# Fitting a nanobody to a CesT family chaperone

How does a binder grip a surface that is partly oily and partly charged? This site, on a Tir chaperone protein (CesT) family member from Roseateles, mixes leucine, valine and proline with aspartate, arginine and exposed backbone. Covering the nonpolar groups frees them from water, but any polar group buried along with them needs a new partner.

The target sequence: MTSPLDTSTPTSDLSAALPAHVGPLLAHVHGLTRAAARALGMDADAAEQAARDGGLVLDGEAVLLSPVALASAQESKLVVSVTLGLRLGEMPPAALIALLAQAPGLLAVHGMTIGSDPDGMLALHRVVDAETASSESLVQDMLTARQLALLLQDAATPKEQ

The starting nanobody: QVQLQESGGGLVQPGGSLRLSCAASGFTISFNWMSWVRQAPGEGREWVSFILLHTGETYYADSVKGRFTIARDNVKNTLYLLMDSLKSDDTAVYYCAKIVVGDDDYDYAYWGQGTQVTVSS

This is the structural model for those sequences.
């Protein structure tokens, strides 16, 4: 049974519309994500799914593209995130200290920060201007972040006993 | 099967508070665009709030900003709307919705059944 608002209704219902610049921002990021996925070699169906998910899996880790709608389209941002496969609550203190010690260099050299995704998974984050980002620049950011994530994962992994 | 079930509505005095819940099944809310929409009697639908995919950044209509808070609990797969300082103008049926985004537009693809909020003295 459809809701009283009928889920098949187009978004042309202005009374339910998102703020004017938010919809176009979401659509823009959807297109960037699909194009980036295609450039990474995903077929059309997989790239469309990546665009709908707001992310993809690159060599076993989630890569997420998250729009941040600010006061205007020109001020709006896009966050590129790559999960580290490390959960904050599961890290030994020494491993956490070693990871955090890398943060100034990650920021200074790569413009990246260490944080947590909403589910408590540690991740690298890079913020770019949503309006000027291209699929090509995003692919480069994703690949760089993924490579850095591998180095951080390796440094945080206890030696085999 | 995608399903959304709202709850927590009721009758409340002006200035009061309510917490609405939206239990989701068939999908994971942290990987989806989620929104609250309301519809007052005899009026069109009004967007209230939405929460961005992944980062959890939140947005509010001017009419509710500073009074309402959207939140999610990924463990319970549940979206919330915490409503404070309620006014008679907030009287409406409240729906949670899952948004699907395409190249040119977006849709409220799935809706819950709604929960009634009535603010009256």
């Amino acid at each position: 049974m459809t809701s009283p608002l009928d889920t098949s209704t187009p978004t042309s219902d202005l009374s339910a519309a998102l703020p004017a610049h938010v919809g176009p921002l979401l659509a823009h990021v959807h297109g960037l994500t699909r194009a980036a996925a295609r450039a990474l070699g995903m077929d059309a169906d997989a790239a469309e799914q990546a665009a709908r998910d707001g992310g993809l899996v690159l060599d076993g880790e989630a890569v997420l593209l998250s729009p941040v709608a600010l006061a205007s389209a020109q001020e709006s941002k896009l966050v590129v995130s790559v999960t580290l496969g490390l959960r904050l609550g599961e890290m030994p203190p020494a491993a956490l200290i070693a990871l955090l010690a890398q943060a100034p260099g990650l920021l200074a050299v790569h413009g990246m920060t260490i944080g947590s995704d909403p589910d408590g998974m540690l991740a690298l984050h890079r913020v770019v201007d949503a309006e000027t980002a291209s699929s090509e620049s995003l692919v480069q950011d994703m690949l760089t972040a993924r490579q850095l994530a591998l180095l951080l994962q390796d440094a945080a992994t206890p030696k085999e006993q | 099967q995608v399903q959304l079930q709202e709850s927590g509505g009721g009758l409340v005095q002006p200035g009061g508070s309510l917490r609405l819940s939206c239990a989701a099944s068939g999908f994971t809310i942290s990987f989806n665009w989620m929104s609250w929409v309301r519809q007052a009697p005899g009026e069109g639908r009004e967007w209230v709030s939405f929460i961005l995919l992944h980062t959890g950044e939140t947005y509010y209509a001017d009419s509710v900003k500073g009074r309402f808070t959207i939140a999610r609990d990924n463990v319970k797969n549940t979206l919330y709307l915490l409503m404070d300082s309620l006014k008679s103008d907030d009287t409406a049926v409240y729906y949670c919705a899952k948004i699907v985004v395409g190249d040119d537009d977006y849709d409220y693809a799935y809706w819950g059944q709604g929960t009634q909020v009535t603010v009256s003295s």

All the structures and binding outcomes here come from calculation, and none has been measured. Each mutant is compared with the parent, the best design up to that point. Mutations are always in the nanobody, and residues are numbered sequentially along each chain, without an antibody numbering scheme.

## 1. Y59S/G102L

Y59S/G102L is predicted to bind much more weakly than the starting design. In the parent, Y59 in the CDR2 loop rests on target A69 and hydrogen-bonds to its backbone, while G102 in CDR3 grazes target A27 and H30. The mutant cannot be placed reliably on the target. Serine may be too short to replace the tyrosine, or leucine may crowd the target helix.

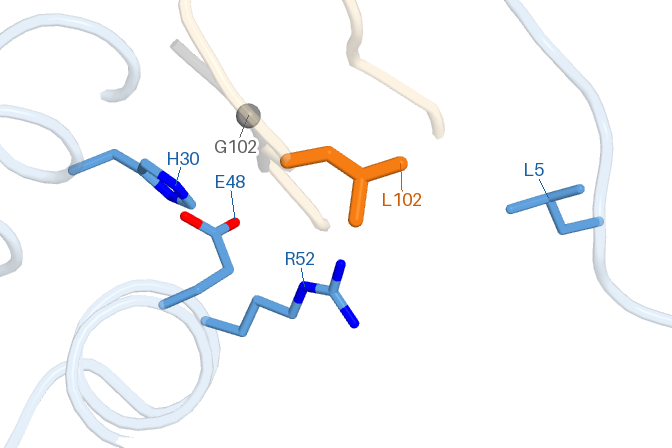
G102L is shown with target L5, H30, E48 and R52, with the old side chain in gray, the new one in orange and target residues in blue. The close-ups each come from a single predicted structure, whose polar contacts are dashed; the text goes by what most predictions agree on, which may be fewer bonds.

## 2. H54N

H54N is predicted to weaken binding. The parent's CDR2 histidine lies against target L64 and S66 and hydrogen-bonds to the backbone of target D53 and G54. Where the asparagine sits is uncertain. Since it can also form hydrogen bonds, the missing ingredient may be the ring's reach and flat surface.

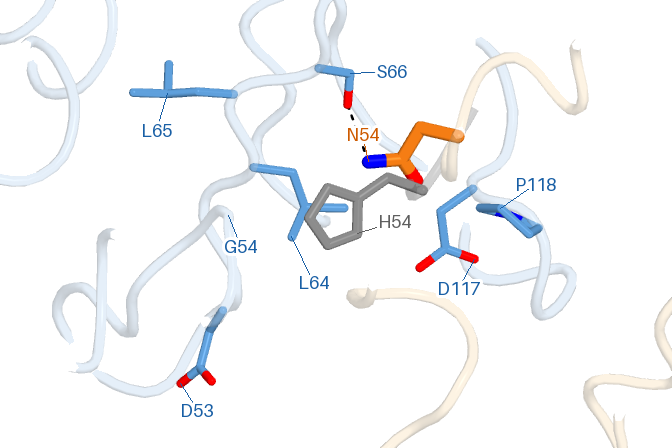
H54N is shown with target D53, G54, L64 and S66.

## 3. T55I/I99P/Y106L/A109G

The calculation disfavors T55I/I99P/Y106L/A109G. In the parent, T55 touches target S66, and A109 has no lasting contact. I99 and Y106 of CDR3 both meet target L18, with Y106 also bonding to its backbone and touching target G23. No dependable complex emerges for the mutant. Leucine lacks tyrosine's hydroxyl and proline could distort the loop, but neither can be singled out.

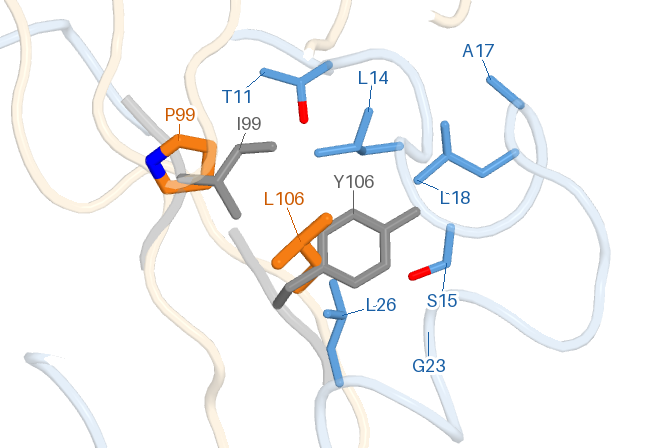
Y106L and I99P are shown with target L14, L18, G23 and L26.

## 4. W33F/H54I/Y106S/A109N

W33F/H54I/Y106S/A109N is predicted to bind more weakly. It replaces rings across the interface: W33 of CDR1 on target L26 and P67, H54 on target L64 and S66, and Y106 on target L18 and G23. Lost packing is a plausible cause, though the mutant's position is too uncertain to confirm it.

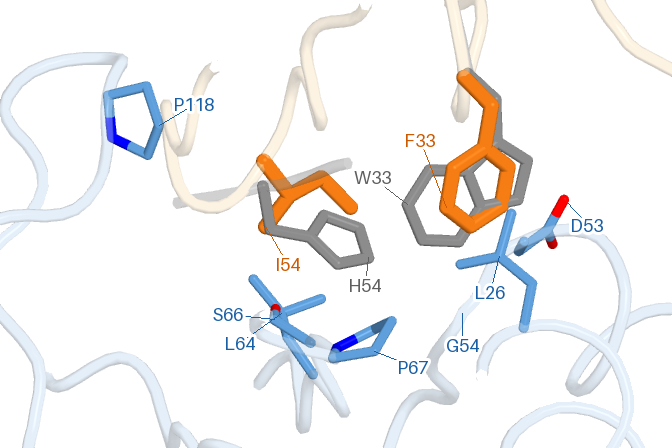
H54I and W33F, laid onto the parent's pose, are shown with target L26, L64, S66 and P67.

## 5. L52K/D105H/D107T/A109N

L52K/D105H/D107T/A109N is strongly disfavored by the calculation. Of the replaced residues, only L52 in CDR2 has steady contacts, with target P67 and V68. Burying a charged lysine there could be costly. However, the mutant has no trustworthy placement, and the CDR3 mutations might also reshape their loop.

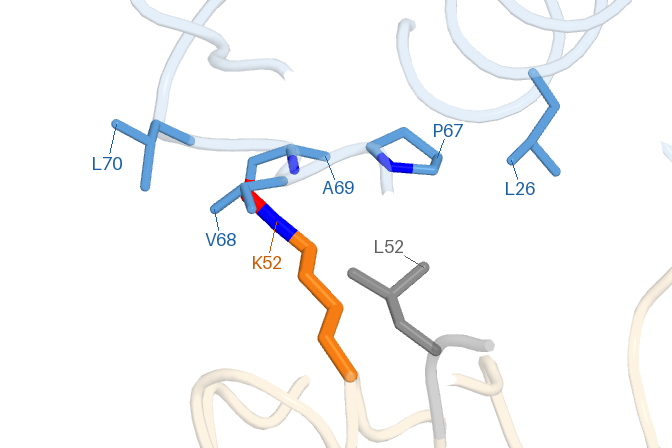
L52K is shown with target L26, P67, V68 and A69.

## 6. G56V/Y106I

Weaker binding is predicted for G56V/Y106I, so the starting design remains the parent. G56 in CDR2 only brushes target P118, and valine may fit poorly in its place. Isoleucine at 106 cannot reproduce the tyrosine's hydrogen bond to the backbone of target L18. With the mutant's binding geometry unresolved, either explanation is possible.

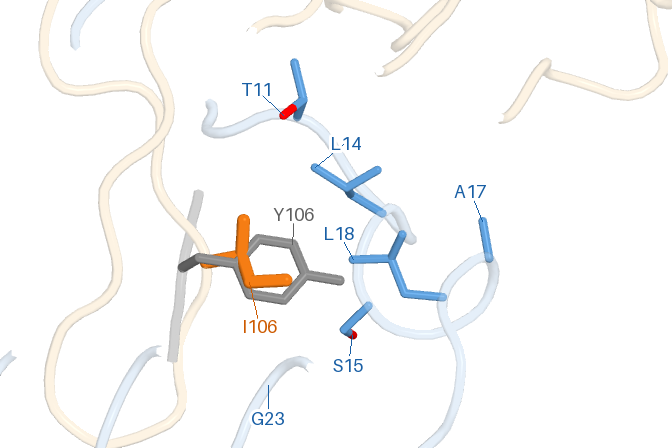
Y106I is shown with target A17, L18 and G23.

## 7. F31R/E57Y

F31R/E57Y is predicted to strengthen binding, and this mutant becomes the parent. In CDR1, F31 hardly reaches target D53, whereas arginine forms a salt bridge with it. In CDR2, E57 skims target V68, whereas tyrosine settles against target V68 and L70. Framework W111 loses its contact with target L5.

Both mutations appear to match their surroundings better, with a positive charge facing an acid and a ring facing hydrocarbon. Their separate contributions are unknown.

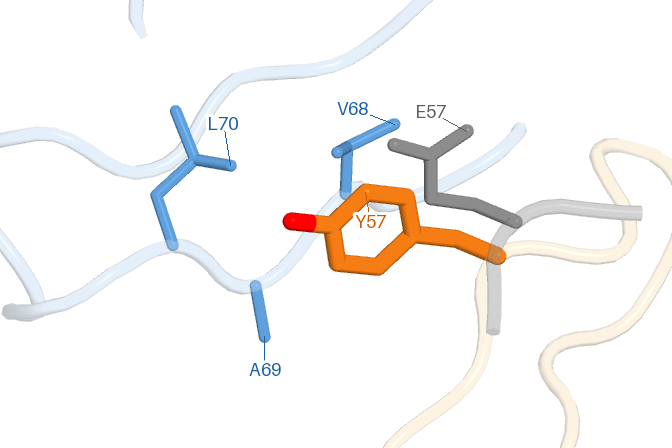
E57Y is shown with target V68, A69 and L70.

## 8. L52M/L53R/G102D/D105G

L52M/L53R/G102D/D105G is predicted to bind much more tightly, and all four mutations carry forward. Where L52 touches target V68, the flexible methionine reaches target L26, P67 and A69. At 53, leucine's glancing contacts give way to arginine's hydrogen bonds with the backbone of target A51 and R52. Positions 102 and 105 stay at the fringe, near target A27.

Neighbors adjust too. R31 gains a salt bridge to target D119, T55 meets target V68, and H54 trades its bonds to the target backbone for one to target S66, while F50 leaves target L26. The contacts point to CDR2 as the likely source of the gain, though no mutation is isolated.

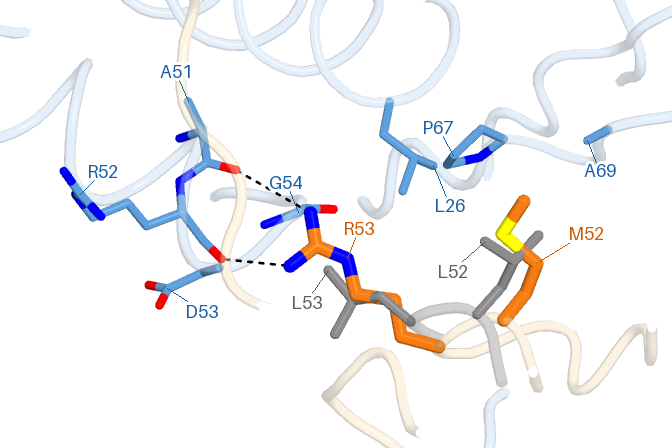
L52M and L53R are shown with target L26, A51, R52, P67 and A69.

## 9. F50L/Y59K/D107G/Y108S

F50L/Y59K/D107G/Y108S is predicted to weaken binding sharply. The nanobody shifts on the target, and position 50 moves from target L18 to P19. K59 still touches target A69, but its backbone partner becomes target L70. Y108's packing and hydrogen bond at target A16 give way to a serine contact with target P10, and G107 merely skirts target S12 to L14. The aromatic residues may together hold an alignment that their replacements cannot.

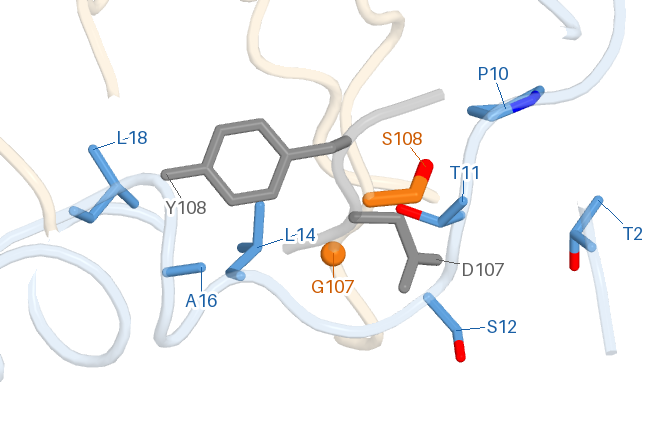
Y108S and D107G are shown with target P10, S12, L14 and A16.

## 10. F50W/Y57W

The calculation strongly disfavors F50W/Y57W. W50 keeps target L18 and adds V22, while W57 keeps target V68 but loses L70. Elsewhere, R31 loses its salt bridge to target D119, M52 leaves target L26, and R53 releases the backbone of target A51. The bulkier rings may keep their neighbors from seating properly.

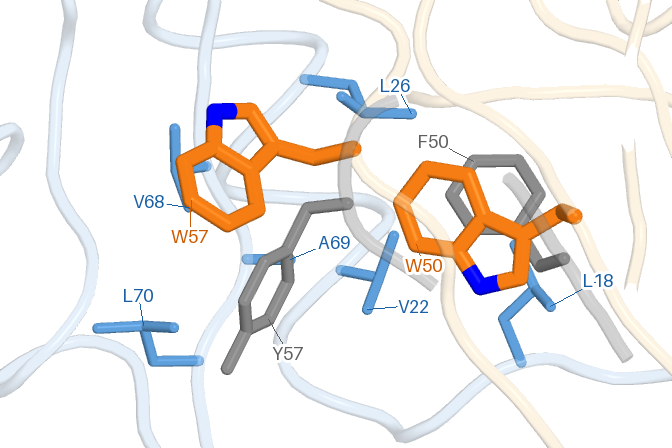
F50W and Y57W are shown with target L18, V22, V68 and L70.

## 11. W33Y

W33Y is favored by the calculation and joins the parent. Tryptophan at this stage touches only target L26, while tyrosine lies against both target L26 and P67. M52 gives up its contact with target A69. This single mutation earns the credit, perhaps because its narrower ring fits better between the target's helix and strand.

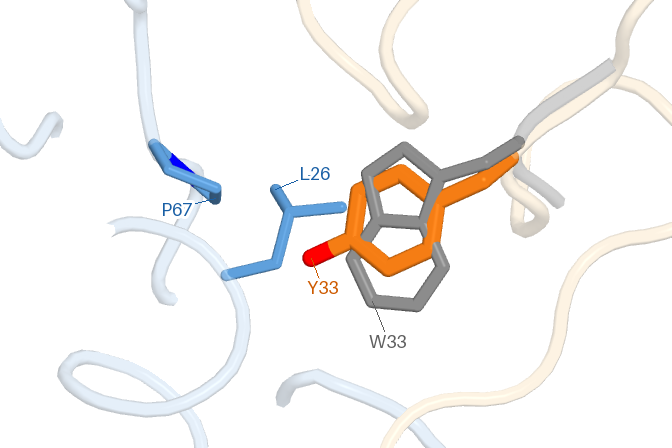
W33Y is shown with target L26 and P67.

## 12. R31N/R53L/Y57E/G105D

R31N/R53L/Y57E/G105D is predicted to bind more weakly. The parent's R31 now forms salt bridges with target D117 and D119, which neutral asparagine cannot. L53 loses the hydrogen bond to the backbone of target R52, E57 loses target L70, and D105 remains peripheral. H54 switches from bonding with target S66 back to the backbone of target D53 and G54. Every mutation here makes the nanobody more negative, which probably suits the target's acidic patch poorly.

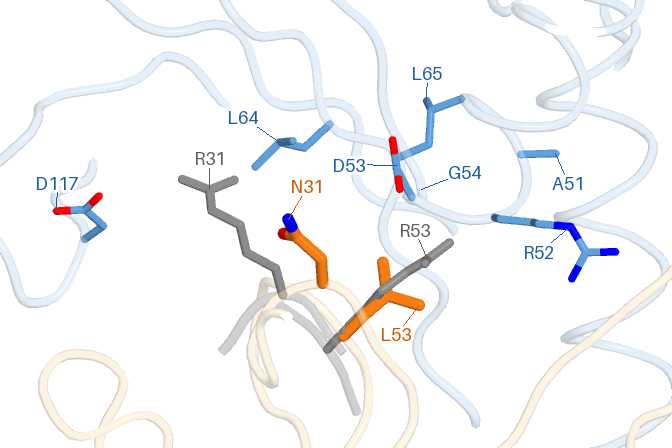
R53L and R31N are shown with target R52, D53 and D117.

## 13. H54Y

H54Y leaves predicted binding about the same, so the parent keeps histidine. Both rings cover target G54, L64 and S66. Tyrosine adds contact with target P118 and exchanges the hydrogen bond to target S66 for one to the backbone of target D53. Together with H54N, this suggests that a ring bearing a polar group suits the position.

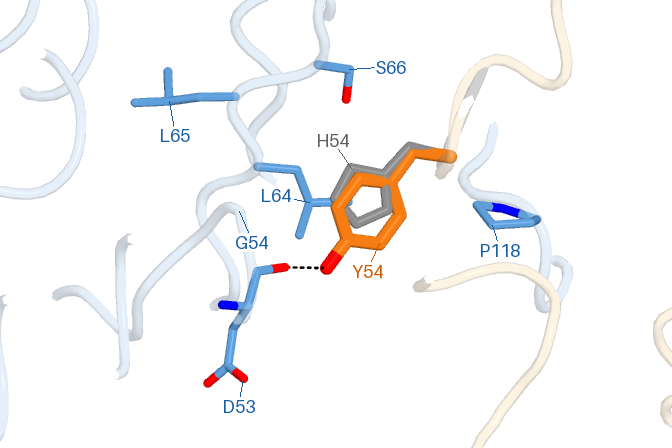
H54Y is shown with target D53, G54, L64, S66 and P118.

## 14. M52F

M52F makes little difference to predicted binding, and methionine stays. Phenylalanine retains target L26 and P67 and adds V68 and A69, while Y59 picks up target P19 and H21. These extra contacts do not explain the flat result, but the position evidently accepts more than one nonpolar shape.

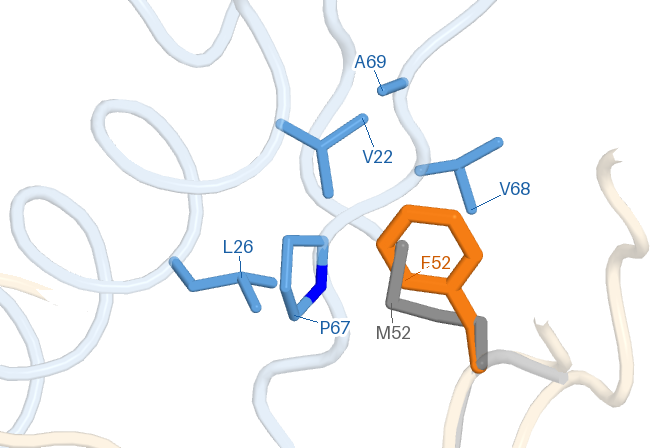
M52F is shown with target L26, P67, V68 and A69.

## 15. I99Y

I99Y is predicted to weaken binding greatly and is not kept. Isoleucine sits against target L18, but tyrosine loses that contact and only grazes target L14. Framework R45 and W47 both let go of target A16, and V101 stops packing against target H30, although W111 gains target T9. The larger ring probably cannot fit the isoleucine's space and so disturbs the surrounding interface.

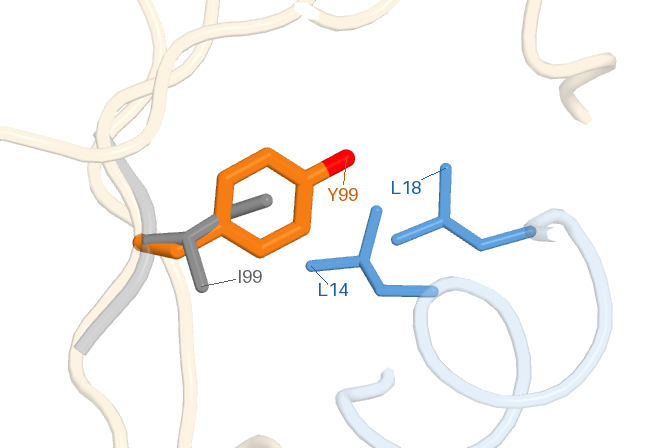
I99Y is shown with target L14 and L18.

## What this target wants

The best design is mutant 11, which carries F31R/W33Y/L52M/L53R/E57Y/G102D/D105G and is predicted to bind much more tightly than the start. Its interface is modelled with confidence.

Its sequence: QVQLQESGGGLVQPGGSLRLSCAASGFTISRNYMSWVRQAPGEGREWVSFIMRHTGYTYYADSVKGRFTIARDNVKNTLYLLMDSLKSDDTAVYYCAKIVVDDDGYDYAYWGQGTQVTVSS

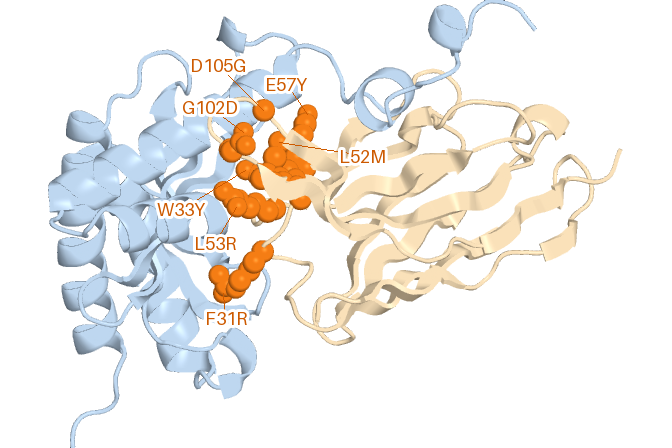
The final complex is shown with the target in pale blue, the nanobody in pale orange and side chains that differ from the start as orange spheres.

The predictions favor a closely fitted nonpolar center. Target L18 is covered by the nanobody's W47, F50, I99 and Y106. Target L26 and P67 suit tyrosine at 33 and methionine or phenylalanine at 52, and target V68 and L70 suit tyrosine at 57.

Around that center, they favor polar groups with partners: arginine at 31 facing the target's aspartates, arginine at 53 reaching its backbone, and histidine or tyrosine at 54. The nanobody's Y59, Y106 and Y108 combine packing with hydrogen bonds to the target backbone, and D103 pairs with target R34. The evidence is firmest at 33, 52, 54 and 99, where mutations are tested alone.

The predictions argue against tyrosine at 99 and asparagine at 54. Less directly, the combined mutants caution against lysine at 52, tryptophans at 50 and 57 together, removing the arginines at 31 and 53, and replacing the tyrosines that hold the target's backbone.